# Minibinder against a DUF7226 domain-containing protein

## The target and its site

The target was a DUF7226 domain-containing protein from unclassified Prevotella. The sequence used may be one domain of it.

Target sequence: MKKLLPQANTLATVIRTFKFIANTMNCTLNDIADFNKFEVRQAAYYSNACYFLELIDENLKLTSLGEDIMQDPKRAKVRIYEQIIKNELIGQLFAKTALYPRRTAIKEGKELVRGLYPEYGEAVIDRRTKCLIGWCEEIIDYMKTQNNS

The site was mostly helical. One stretch ran from Lys74 to Glu88 and mixed nonpolar residues (Val78, Tyr81, Ile85) with charged ones (Arg75, Arg79, Glu82, Lys86, Glu88). A second, from Gly91 to Leu99, offered Phe94, Ala95, Ala98 and Leu99, with Tyr100 in the loop just after it. A third, near the end of the chain, included Tyr142, Met143, Lys144, Gln146 and Asn147.

The binder was a minibinder of 68 residues, with two helices facing the target and an acidic tail.

Starting design: QEVSEEDYEDVREAVKEFFRVIRKARKEGDKDEDALREVRRRAKFLLRLLAEAEGLEDSRGDLDDDDD

Structure prediction before any mutation:
């Protein structure tokens, strides 16, 4: 079953949402919306991002991977970044984001997404590609902070 | 489990190598599939080292990006 590509634009919020789900018994979309102070539609986007990354199942319950990550919550961000780069599509977008100007990474990224999701309209392809490249940019920015001496 | 000075040095070296590979590829124009694969491989390696280093990422430049 092919999962919907994320459109949750803020990776930090994806991570906070995952941690909230992990710490909330019988978590609902309304709980996620209340926690993040946004609409239920946005909660659906962020829970889908967690589902896409295999951190939760379709019932907002943690997967075995999600449970393993939460054994050490301090490293959840890094473990989730690792999961993102392991994804075949996003890992390719990451490398392009790191090596190419942003405009080129978006152009080539849209070709990858279009090839994998031929049923997506052009506006959807554009939004999902930019979302995923934005995630990659956040990971790269994190790596830059690790380069301080 | 404690983070040793050697683990911290390994992370620092892996970070430097990750960015060195990117700069080399950009400078020399080697942005083909092999270069893309190498960048991804080094990123995975760096993230694995960070995940294994207890407490390292939380204490060494992790920025608060809480949007509450």
């Amino acid at each position: 079953m092919k999962k919907l590509l994320p459109q949750a634009n803020t990776l930090a919020t994806v991570i906070r949402t995952f941690k909230f789900i992990a710490n909330t018994m019988n978590c609902t979309l309304n709980d996620i919306a209340d926690f993040n102070k946004f609409e239920v539609r946005q909660a659906a986007y962020y829970s889908n991002a967690c589902y896409f990354l295999e951190l939760i199942d379709e019932n907002l319950k943690l997967t075995s991977l999600g449970e393993d990550i939460m054994q050490d919550p301090k490293r959840a961000k890094v473990r989730i970044y690792e999961q993102i780069i392991k994804n075949e599509l996003i890992g390719q977008l990451f490398a392009k984001t790191a090596l190419y100007p942003r405009r080129t990474a978006i152009k080539e990224g849209k070709e990858l997404v279009r090839g994998l999701y031929p049923e997506y309209g052009e506006a959807v392809i554009d939004r999902r590609t930019k979302c995923l490249i934005g995630w990659c940019e956040e990971i790269i920015d994190y790596m830059k902070t690790q380069n301080n001496s | 489990q404690e983070v040793s000075e050697e683990d911290y040095e390994d992370v620092r070296e892996a970070v430097k190598e990750f960015f060195r590979v990117i700069r080399k590829a950009r400078k020399e124009g080697d942005k083909d599939e092999d270069a893309l694969r190498e960048v991804r491989r080094r990123a995975k390696f760096l993230l694995r080292l960070l995940a294994e280093a207890e407490g390292l990422e939380d204490s060494r430049g992790d920025l608060d990006d809480d949007d509450d």

In the starting design, binder helix 1 placed Val15, Phe18, Phe19 and Ile22 against the target's Phe94, Leu99, Met143 and their neighbors. Binder helix 2 placed Leu36, Val39, Leu47 and Leu50 on nonpolar target residues, while Arg40 and Arg48 paired with Glu88 and Glu82.

Structures and outcomes alike were computed, by predicting each complex and judging its interface; nothing here was measured. Each variant was compared with the current lead, the best design up to that point.

## Helix 2: positions 46, 35 and 36

The first variant carried Leu46Tyr. What this mutation did to predicted binding was strengthen it, and the variant became the current lead. Leu46, on binder helix 2, had rested on the target's Met143. Tyr46 kept that contact and added Gln146. The binder's Val15 and Ala43 also came against Met143, although Leu47 left it. A likely reason is size: the larger aromatic side chain could cover more of the target here.

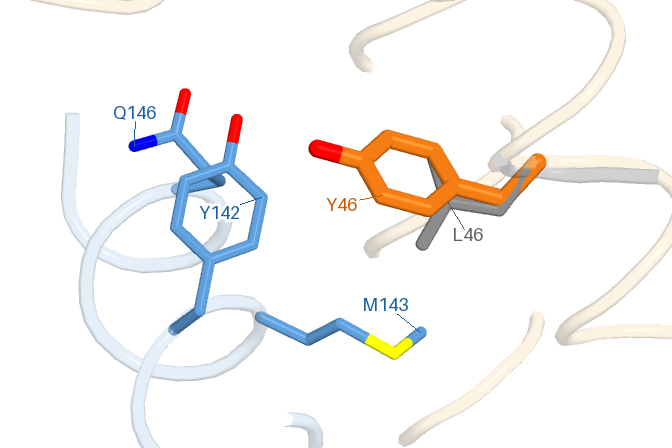
Leu46Tyr, with the old side chain in gray, the new one in orange and the target's Tyr142, Met143 and Gln146 in blue. Throughout, dashed lines are the polar contacts of just the one model drawn; the discussion ignores those that don't recur across predictions.

The next variant combined Ala35Ile and Leu36Phe. Scoring the pair suggested much poorer binding to the target, so the current lead stayed in place. Both residues sit near the start of binder helix 2. Ala35 had only grazed the target's Leu99, whereas Leu36 lay against Ala95, Lys96 and Leu99. With both mutations, the prediction no longer settled on a trustworthy placement for the binder. Both new side chains were larger, and crowding may have been the problem, but the pair cannot show which one mattered.

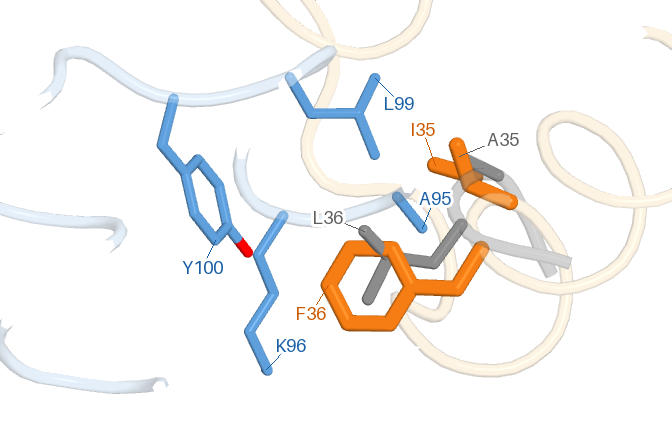
Ala35Ile and Leu36Phe beside the target's Ala95, Lys96, Leu99 and Tyr100.

## Position 15 and the middle of helix 2

Val15Arg was next. Quick pass on this mutation: it seemed to hurt predicted binding, and the current lead was kept. Val15, on binder helix 1, had packed against the target's Met143 and Asn147. Arg15 gave up that packing, and its side chain instead hydrogen-bonded to the target backbone at Lys144 and Gln146. The binder's Phe19 also lost Asn147. The new hydrogen bonds probably did not repay the loss of a small nonpolar side chain beside Met143.

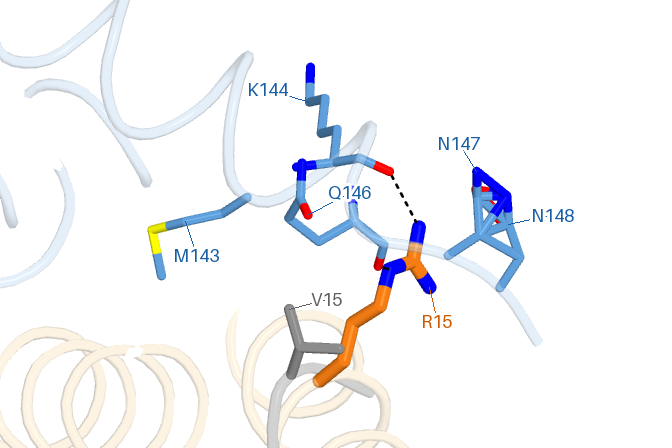
Val15Arg near the target's Met143, Lys144, Gln146, Asn147 and Asn148.

The following variant carried Val39Phe. What it did to predicted binding was weaken it badly, and the current lead did not change. Val39, in the middle of binder helix 2, had sat on the target's Ala95 and Leu99. With Phe39, the binder had no reliable predicted position, so there were no new contacts to interpret. Phenylalanine is nonpolar like valine but much bulkier, which suggests that size was the difficulty.

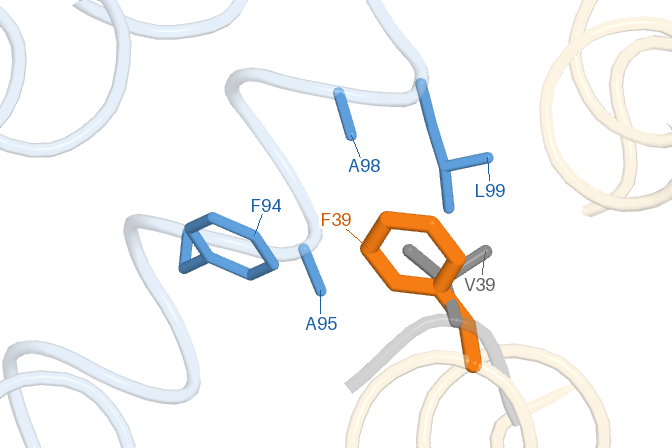
Val39Phe facing the target's Phe94, Ala95, Ala98 and Leu99.

One position along, the mutation was Arg40Phe. Scoring it suggested much poorer binding to the target, and the current lead stood. The side chain of Arg40 had hydrogen-bonded to the target backbone at Ile85, Lys86 and Asn87, formed a salt bridge with Glu88 and packed on Gly91. Phe40 left the model without a dependable pose. Phenylalanine has no charge to pair with Glu88, and losing that pairing along with the hydrogen bonds is the likeliest cause.

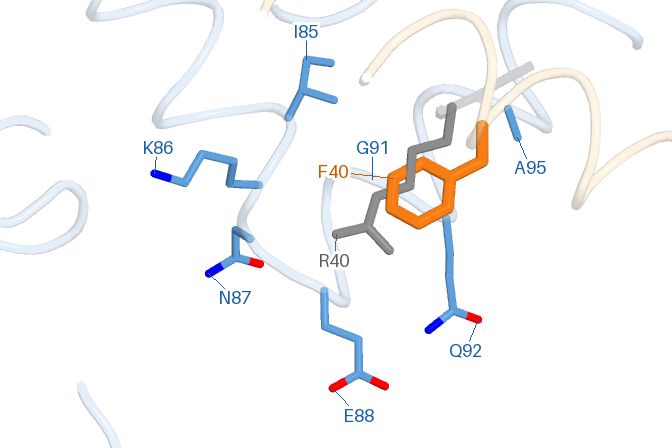
Arg40Phe with the target's Ile85, Lys86, Asn87, Glu88, Gly91, Gln92 and Ala95.

Position 39 was then revisited with Val39Thr. Quick pass on this mutation: it seemed to hurt predicted binding severely, and the current lead was retained. Thr39 stayed near the target's Ala95, Ala98 and Leu99 but made only marginal contact, where Val39 had packed on Ala95 and Leu99. Threonine is close to valine in size but carries a hydroxyl group, so polarity is the probable fault here. Taken with Val39Phe, this points to a spot that suits a side chain both compact and nonpolar.

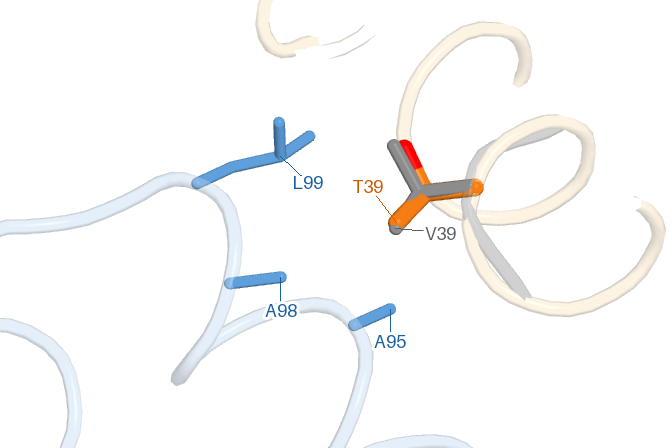
Val39Thr against the target's Ala95, Ala98 and Leu99.

Position 15 also came up again, this time as Val15Tyr. What this mutation did to predicted binding was weaken it by a wide margin, leaving the current lead as it was. Val15 still packed on the target's Met143 and Asn147 in the lead, but the model could not place the Tyr15 variant with confidence. Tyrosine is far larger than valine, so a lack of room is a reasonable inference.

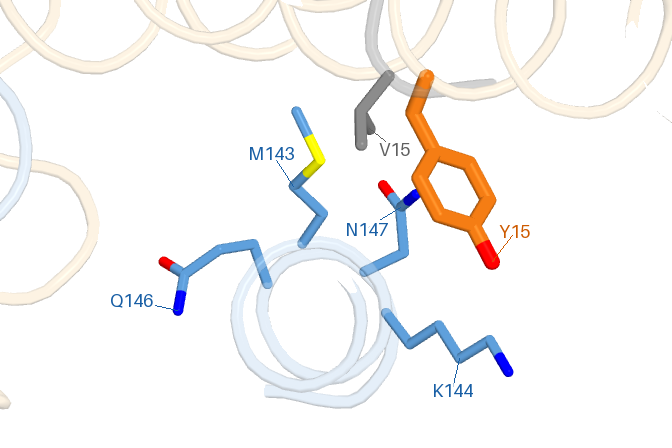
Val15Tyr beside the target's Met143, Lys144, Gln146 and Asn147.

## Arg48, the outer side of helix 1 and the end of helix 2

The next variant carried Arg48Met. Scoring it suggested much poorer binding to the target, and the current lead was not replaced. Arg48, late in binder helix 2, had formed a salt bridge with the target's Glu82, despite lying near the like-charged Arg79. Met48 only brushed Glu82. The binder's Ala43 and Lys44 also lost contacts with Met143 and Lys86. The loss of the charge pairing with Glu82 probably outweighed any relief from Arg79.

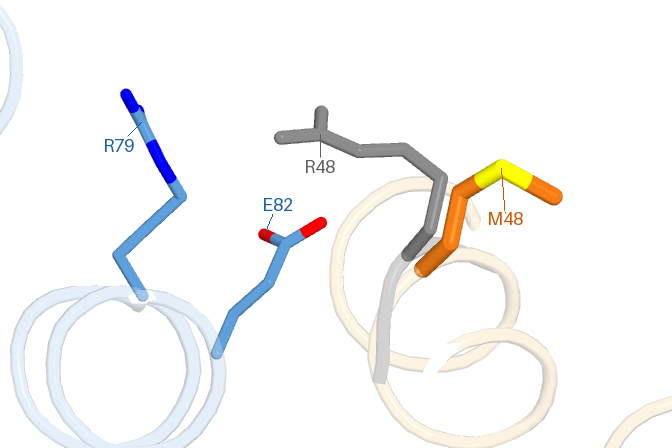
Arg48Met near the target's Arg79 and Glu82.

Two helix 1 mutations came together next: Lys16Leu and Phe19Leu. Quick pass on the pair: it seemed to hurt predicted binding heavily, and the current lead remained. Lys16 had been at the margin of the interface, near the target's Asn147, and Leu16 was no more engaged. Phe19 had packed on Met143, Lys144 and Asn147, while Leu19 held only Asn147. The smaller side chain at 19 may have left Met143 poorly covered, though the two mutations were never separated.

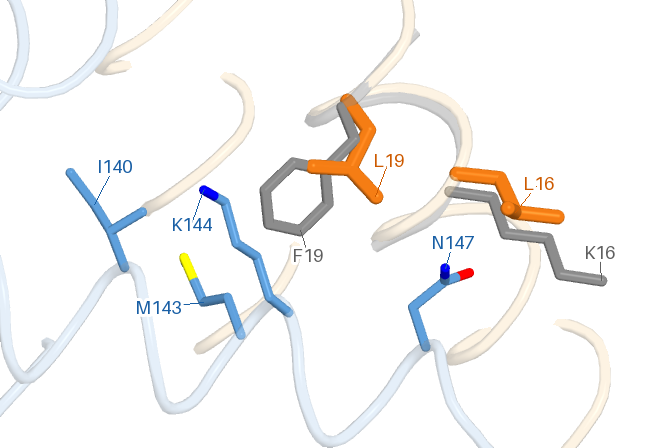
Lys16Leu and Phe19Leu near the target's Ile140, Met143, Lys144 and Asn147.

Another paired variant joined Ala51Gly, at the end of binder helix 2, with Asp66Lys in the tail. What the pair did to predicted binding was weaken it, and the current lead carried on. Ala51 had lightly touched the target's Arg75, Val78 and Arg79. Gly51 gained a hydrogen bond from its own backbone to Arg75, and position 66 had no lasting target contact before or after. These contacts do not explain the decline. Glycine does tend to loosen helices, which may have contributed.

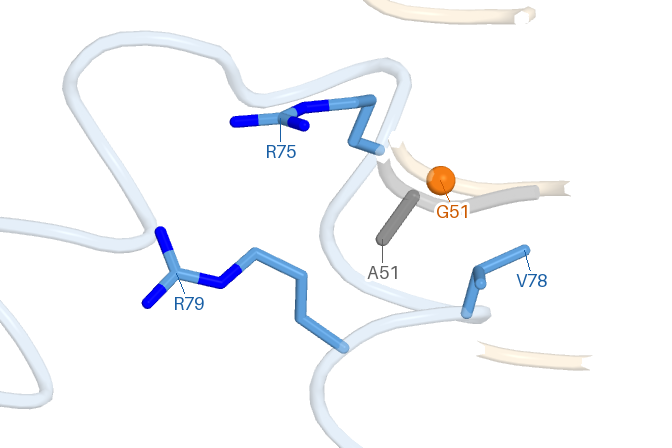
Ala51Gly with the target's Arg75, Val78 and Arg79.

## The loop at 31 and helix 2 from 36 to 47

The next variant paired Lys31Thr, in the loop between the binder's helices, with Lys44Leu on helix 2. Scoring the pair suggested better binding to the target, and this variant became the current lead. Thr31 kept the backbone hydrogen bond to the target's Tyr100 and packed on Leu99 as well as Tyr100. Leu44 kept Ile85 and Lys86 and added Glu82. Replacing lysine with leucine put a nonpolar side chain against Ile85 and removed a positive charge beside Lys86, which may have helped. The gain still belongs to the pair, since neither mutation was tried alone.

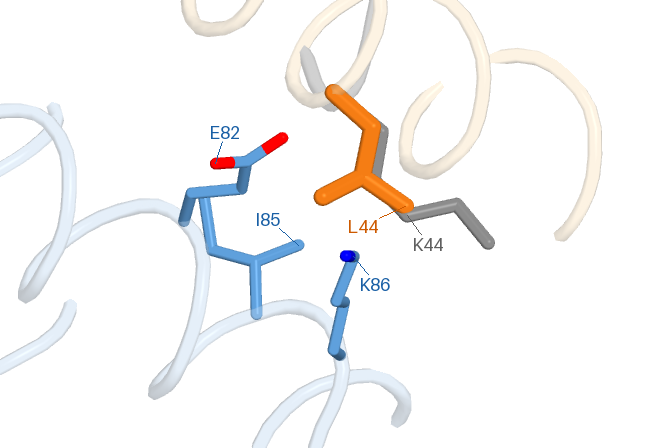
Lys44Leu against the target's Glu82, Ile85 and Lys86.

From this new lead, the mutation was Leu47Arg. Quick pass on it: it seemed to hurt predicted binding greatly, so the current lead was unchanged. Leu47, facing the target from binder helix 2, had packed on Val78, Tyr81 and Glu82. Arg47 left no pose that could be trusted. A charged side chain in place of a nonpolar one beside Val78 and Tyr81 is the likely trouble, even with Glu82 close by.

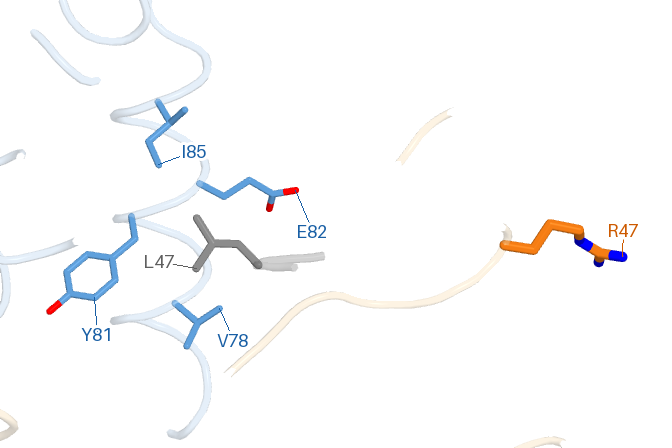
Leu47Arg laid onto the earlier design's pose, with the target's Val78, Tyr81, Glu82 and Ile85.

Leu36Gln and Asp66Leu were then tried together. What the pair did to predicted binding was leave it about as it was, and the current lead was kept. Leu36 had packed on the target's Ala95, Lys96, Leu99 and Tyr100. Gln36 held on to Ala95 and Leu99 and formed hydrogen bonds with Lys96 and Tyr100. Leu66 barely reached the target's Arg16. Glutamine probably exchanged some nonpolar contact for polar contact at little net cost, though a small effect from position 66 could be hidden in the result.

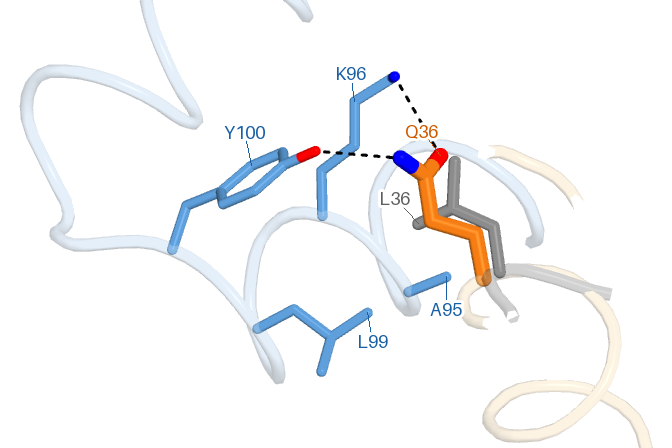
Leu36Gln beside the target's Ala95, Lys96, Leu99 and Tyr100.

## Positions 44 and 15, with changes further out

The next variant combined Leu44Met with Ala53Asp, the latter in the loop after binder helix 2. Scoring the pair suggested poorer binding to the target, and the current lead held. Met44 touched the same residues as Leu44: Glu82, Ile85 and Lys86. Asp53 gained a hydrogen bond from its backbone to the target's Arg75, where Ala53 had made no stable contact. Nothing in these contacts accounts for the drop, and the blame cannot be assigned to either mutation.

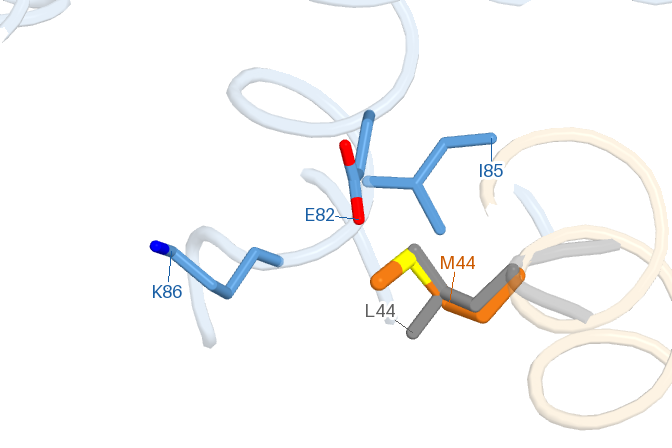
Leu44Met near the target's Glu82, Ile85 and Lys86.

Leu44Tyr followed, together with Leu63Tyr in the tail. Quick pass on the pair: it seemed to hurt predicted binding badly, and the current lead was not displaced. Tyr44 stayed against the target's Glu82 and Lys86 but lost Ile85, which the binder's Leu47 picked up. Tyr63 found a new contact with Lys74. Tyrosine's greater bulk may have suited position 44 less well than leucine, but Leu63Tyr could also have played a part.

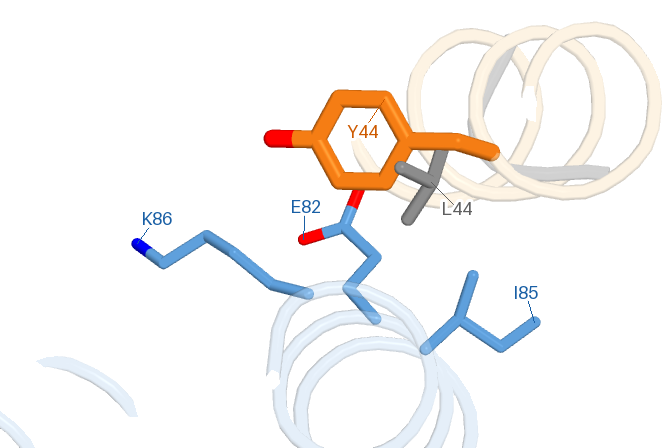
Leu44Tyr facing the target's Glu82, Ile85 and Lys86.

Val15Arg was then tested by itself on the newer lead. What it did to predicted binding was weaken it, and the current lead stayed. The side chain of Arg15 hydrogen-bonded to the target backbone at Met143 and Lys144 and lay against Lys144. Val15's packing on Met143 and Asn147 was gone, as was Phe19's contact with Asn147. As before, polar contacts did not seem to make up for lost nonpolar packing, and arginine now also sat against a residue of like charge.

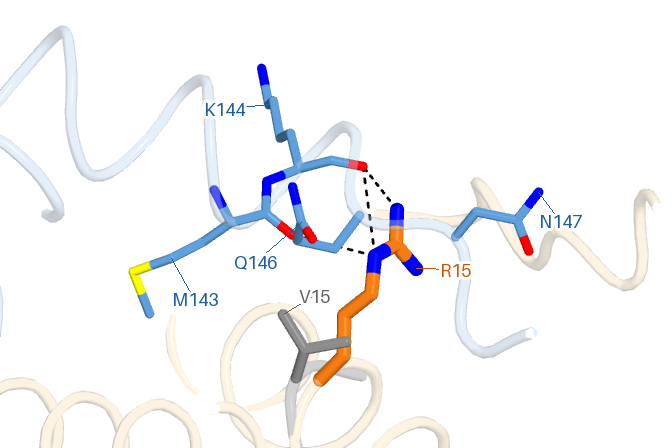
Val15Arg on the newer lead, near the target's Met143, Lys144, Gln146 and Asn147.

The same mutation returned with a partner, as Val15Arg and Asp58Ser. Scoring the pair suggested poorer binding to the target, and the current lead was kept. Arg15 again reached the target backbone, at Met143, Lys144 and Gln146, in place of Val15's packing. Asp58 had hovered near the target's Lys74, and Ser58 made no steady contact. The binder's Asp67 did form a salt bridge with the target's Lys19. The outcome fits the earlier losses with Arg15, while the share due to Asp58Ser is unknown.

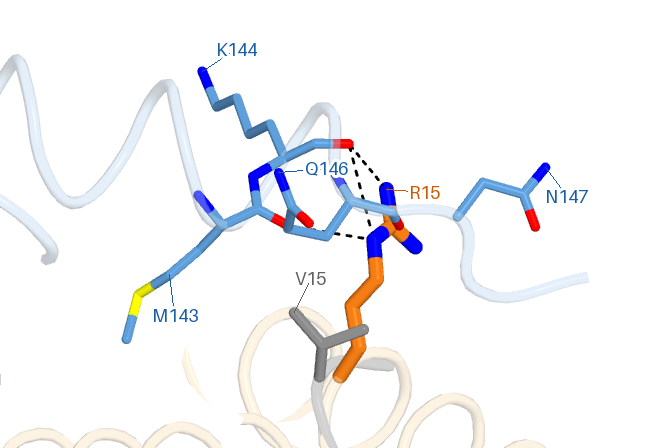
Val15Arg from the variant with Asp58Ser, beside the target's Met143, Lys144, Gln146 and Asn147.

Glu28Asp, near the end of binder helix 1, was a single mutation. Quick pass on it: it seemed close to neutral for predicted binding, and the current lead remained. Neither Glu28 nor Asp28 had a steady contact with the target. The two side chains carry the same charge and differ little in size, so a minimal effect away from the interface is unsurprising.

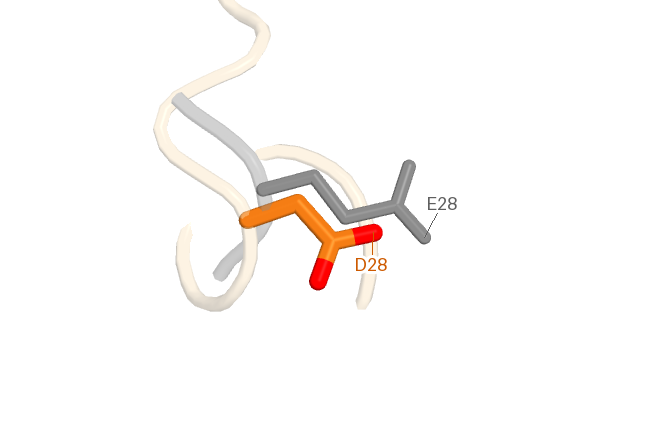
Glu28Asp on the binder, with no target residue close enough to be drawn.

The last variant joined Val15Arg with Ala51Asp. What the pair did to predicted binding was weaken it, so the current lead was not replaced. Arg15 once more traded Met143 and Asn147 packing for hydrogen bonds to the target backbone at Met143 and Lys144. Asp51 formed a salt bridge with Arg75 and packed on Arg79, but it also came near the like-charged Glu82. Any benefit from the new salt bridge was evidently not enough to lift the pair above the lead.

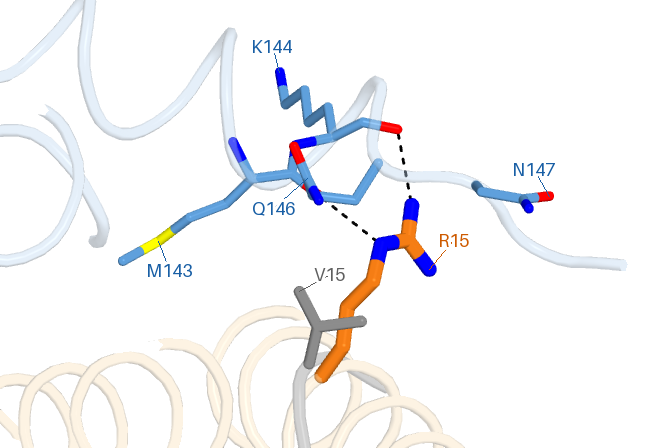
Val15Arg from the variant with Ala51Asp, near the target's Met143, Lys144, Gln146 and Asn147.

## The final complex

The best design overall was the lead set by Lys31Thr and Lys44Leu, which also carried Leu46Tyr. Its predicted binding was far better than that of the starting design, and its interface was modelled with confidence.

Final design: QEVSEEDYEDVREAVKEFFRVIRKARKEGDTDEDALREVRRRALFYLRLLAEAEGLEDSRGDLDDDDD

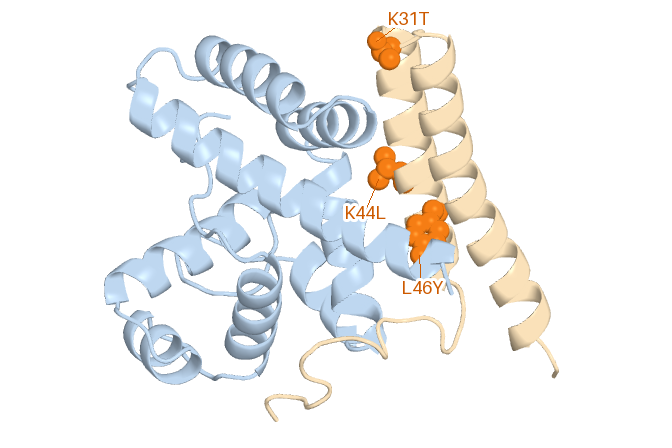
The whole final complex, with the target in pale blue, the binder in pale orange, and the side chains at 31, 44 and 46 that differ from the start as orange spheres.

## What this target wants from a binder

The predictions favor nonpolar side chains where the binder's helices meet the target's nonpolar residues. At position 15, valine beside Met143 and Asn147 outranked both arginine and tyrosine, so a small nonpolar residue is the safer choice. Position 39, against Ala95 and Leu99, looked equally strict: both a bulkier phenylalanine and a polar threonine were predicted to be much worse than valine. Leucine at 47 suited Val78 and Tyr81, where arginine did not.

Arginine was favored at two positions on helix 2. Arg40 paired with Glu88 and hydrogen-bonded to the nearby target backbone, and Arg48 paired with Glu82. Replacing either with a nonpolar side chain was predicted to be costly.

Tyrosine at 46 was favored over leucine and covered Met143 and Gln146. Leucine at 44 and threonine at 31 improved the prediction as a pair, so their separate worth is open. The methionine and tyrosine variants at 44 both fell behind, but each carried a second mutation. Phenylalanine at 19 seems worth keeping for its contact with Met143, with similar caution.

Position 36 appeared more tolerant, since glutamine was roughly level with leucine, though in a paired variant. The failure of phenylalanine there came alongside Ala35Ile. Position 51 offers a route to Arg75, but neither paired variant there improved on alanine.

The predictions therefore advise against adding bulk at 15 or 39, putting a charge at 15 or 47, or giving up the arginines at 40 and 48. They also caution that a new hydrogen bond or salt bridge may not repay lost nonpolar packing.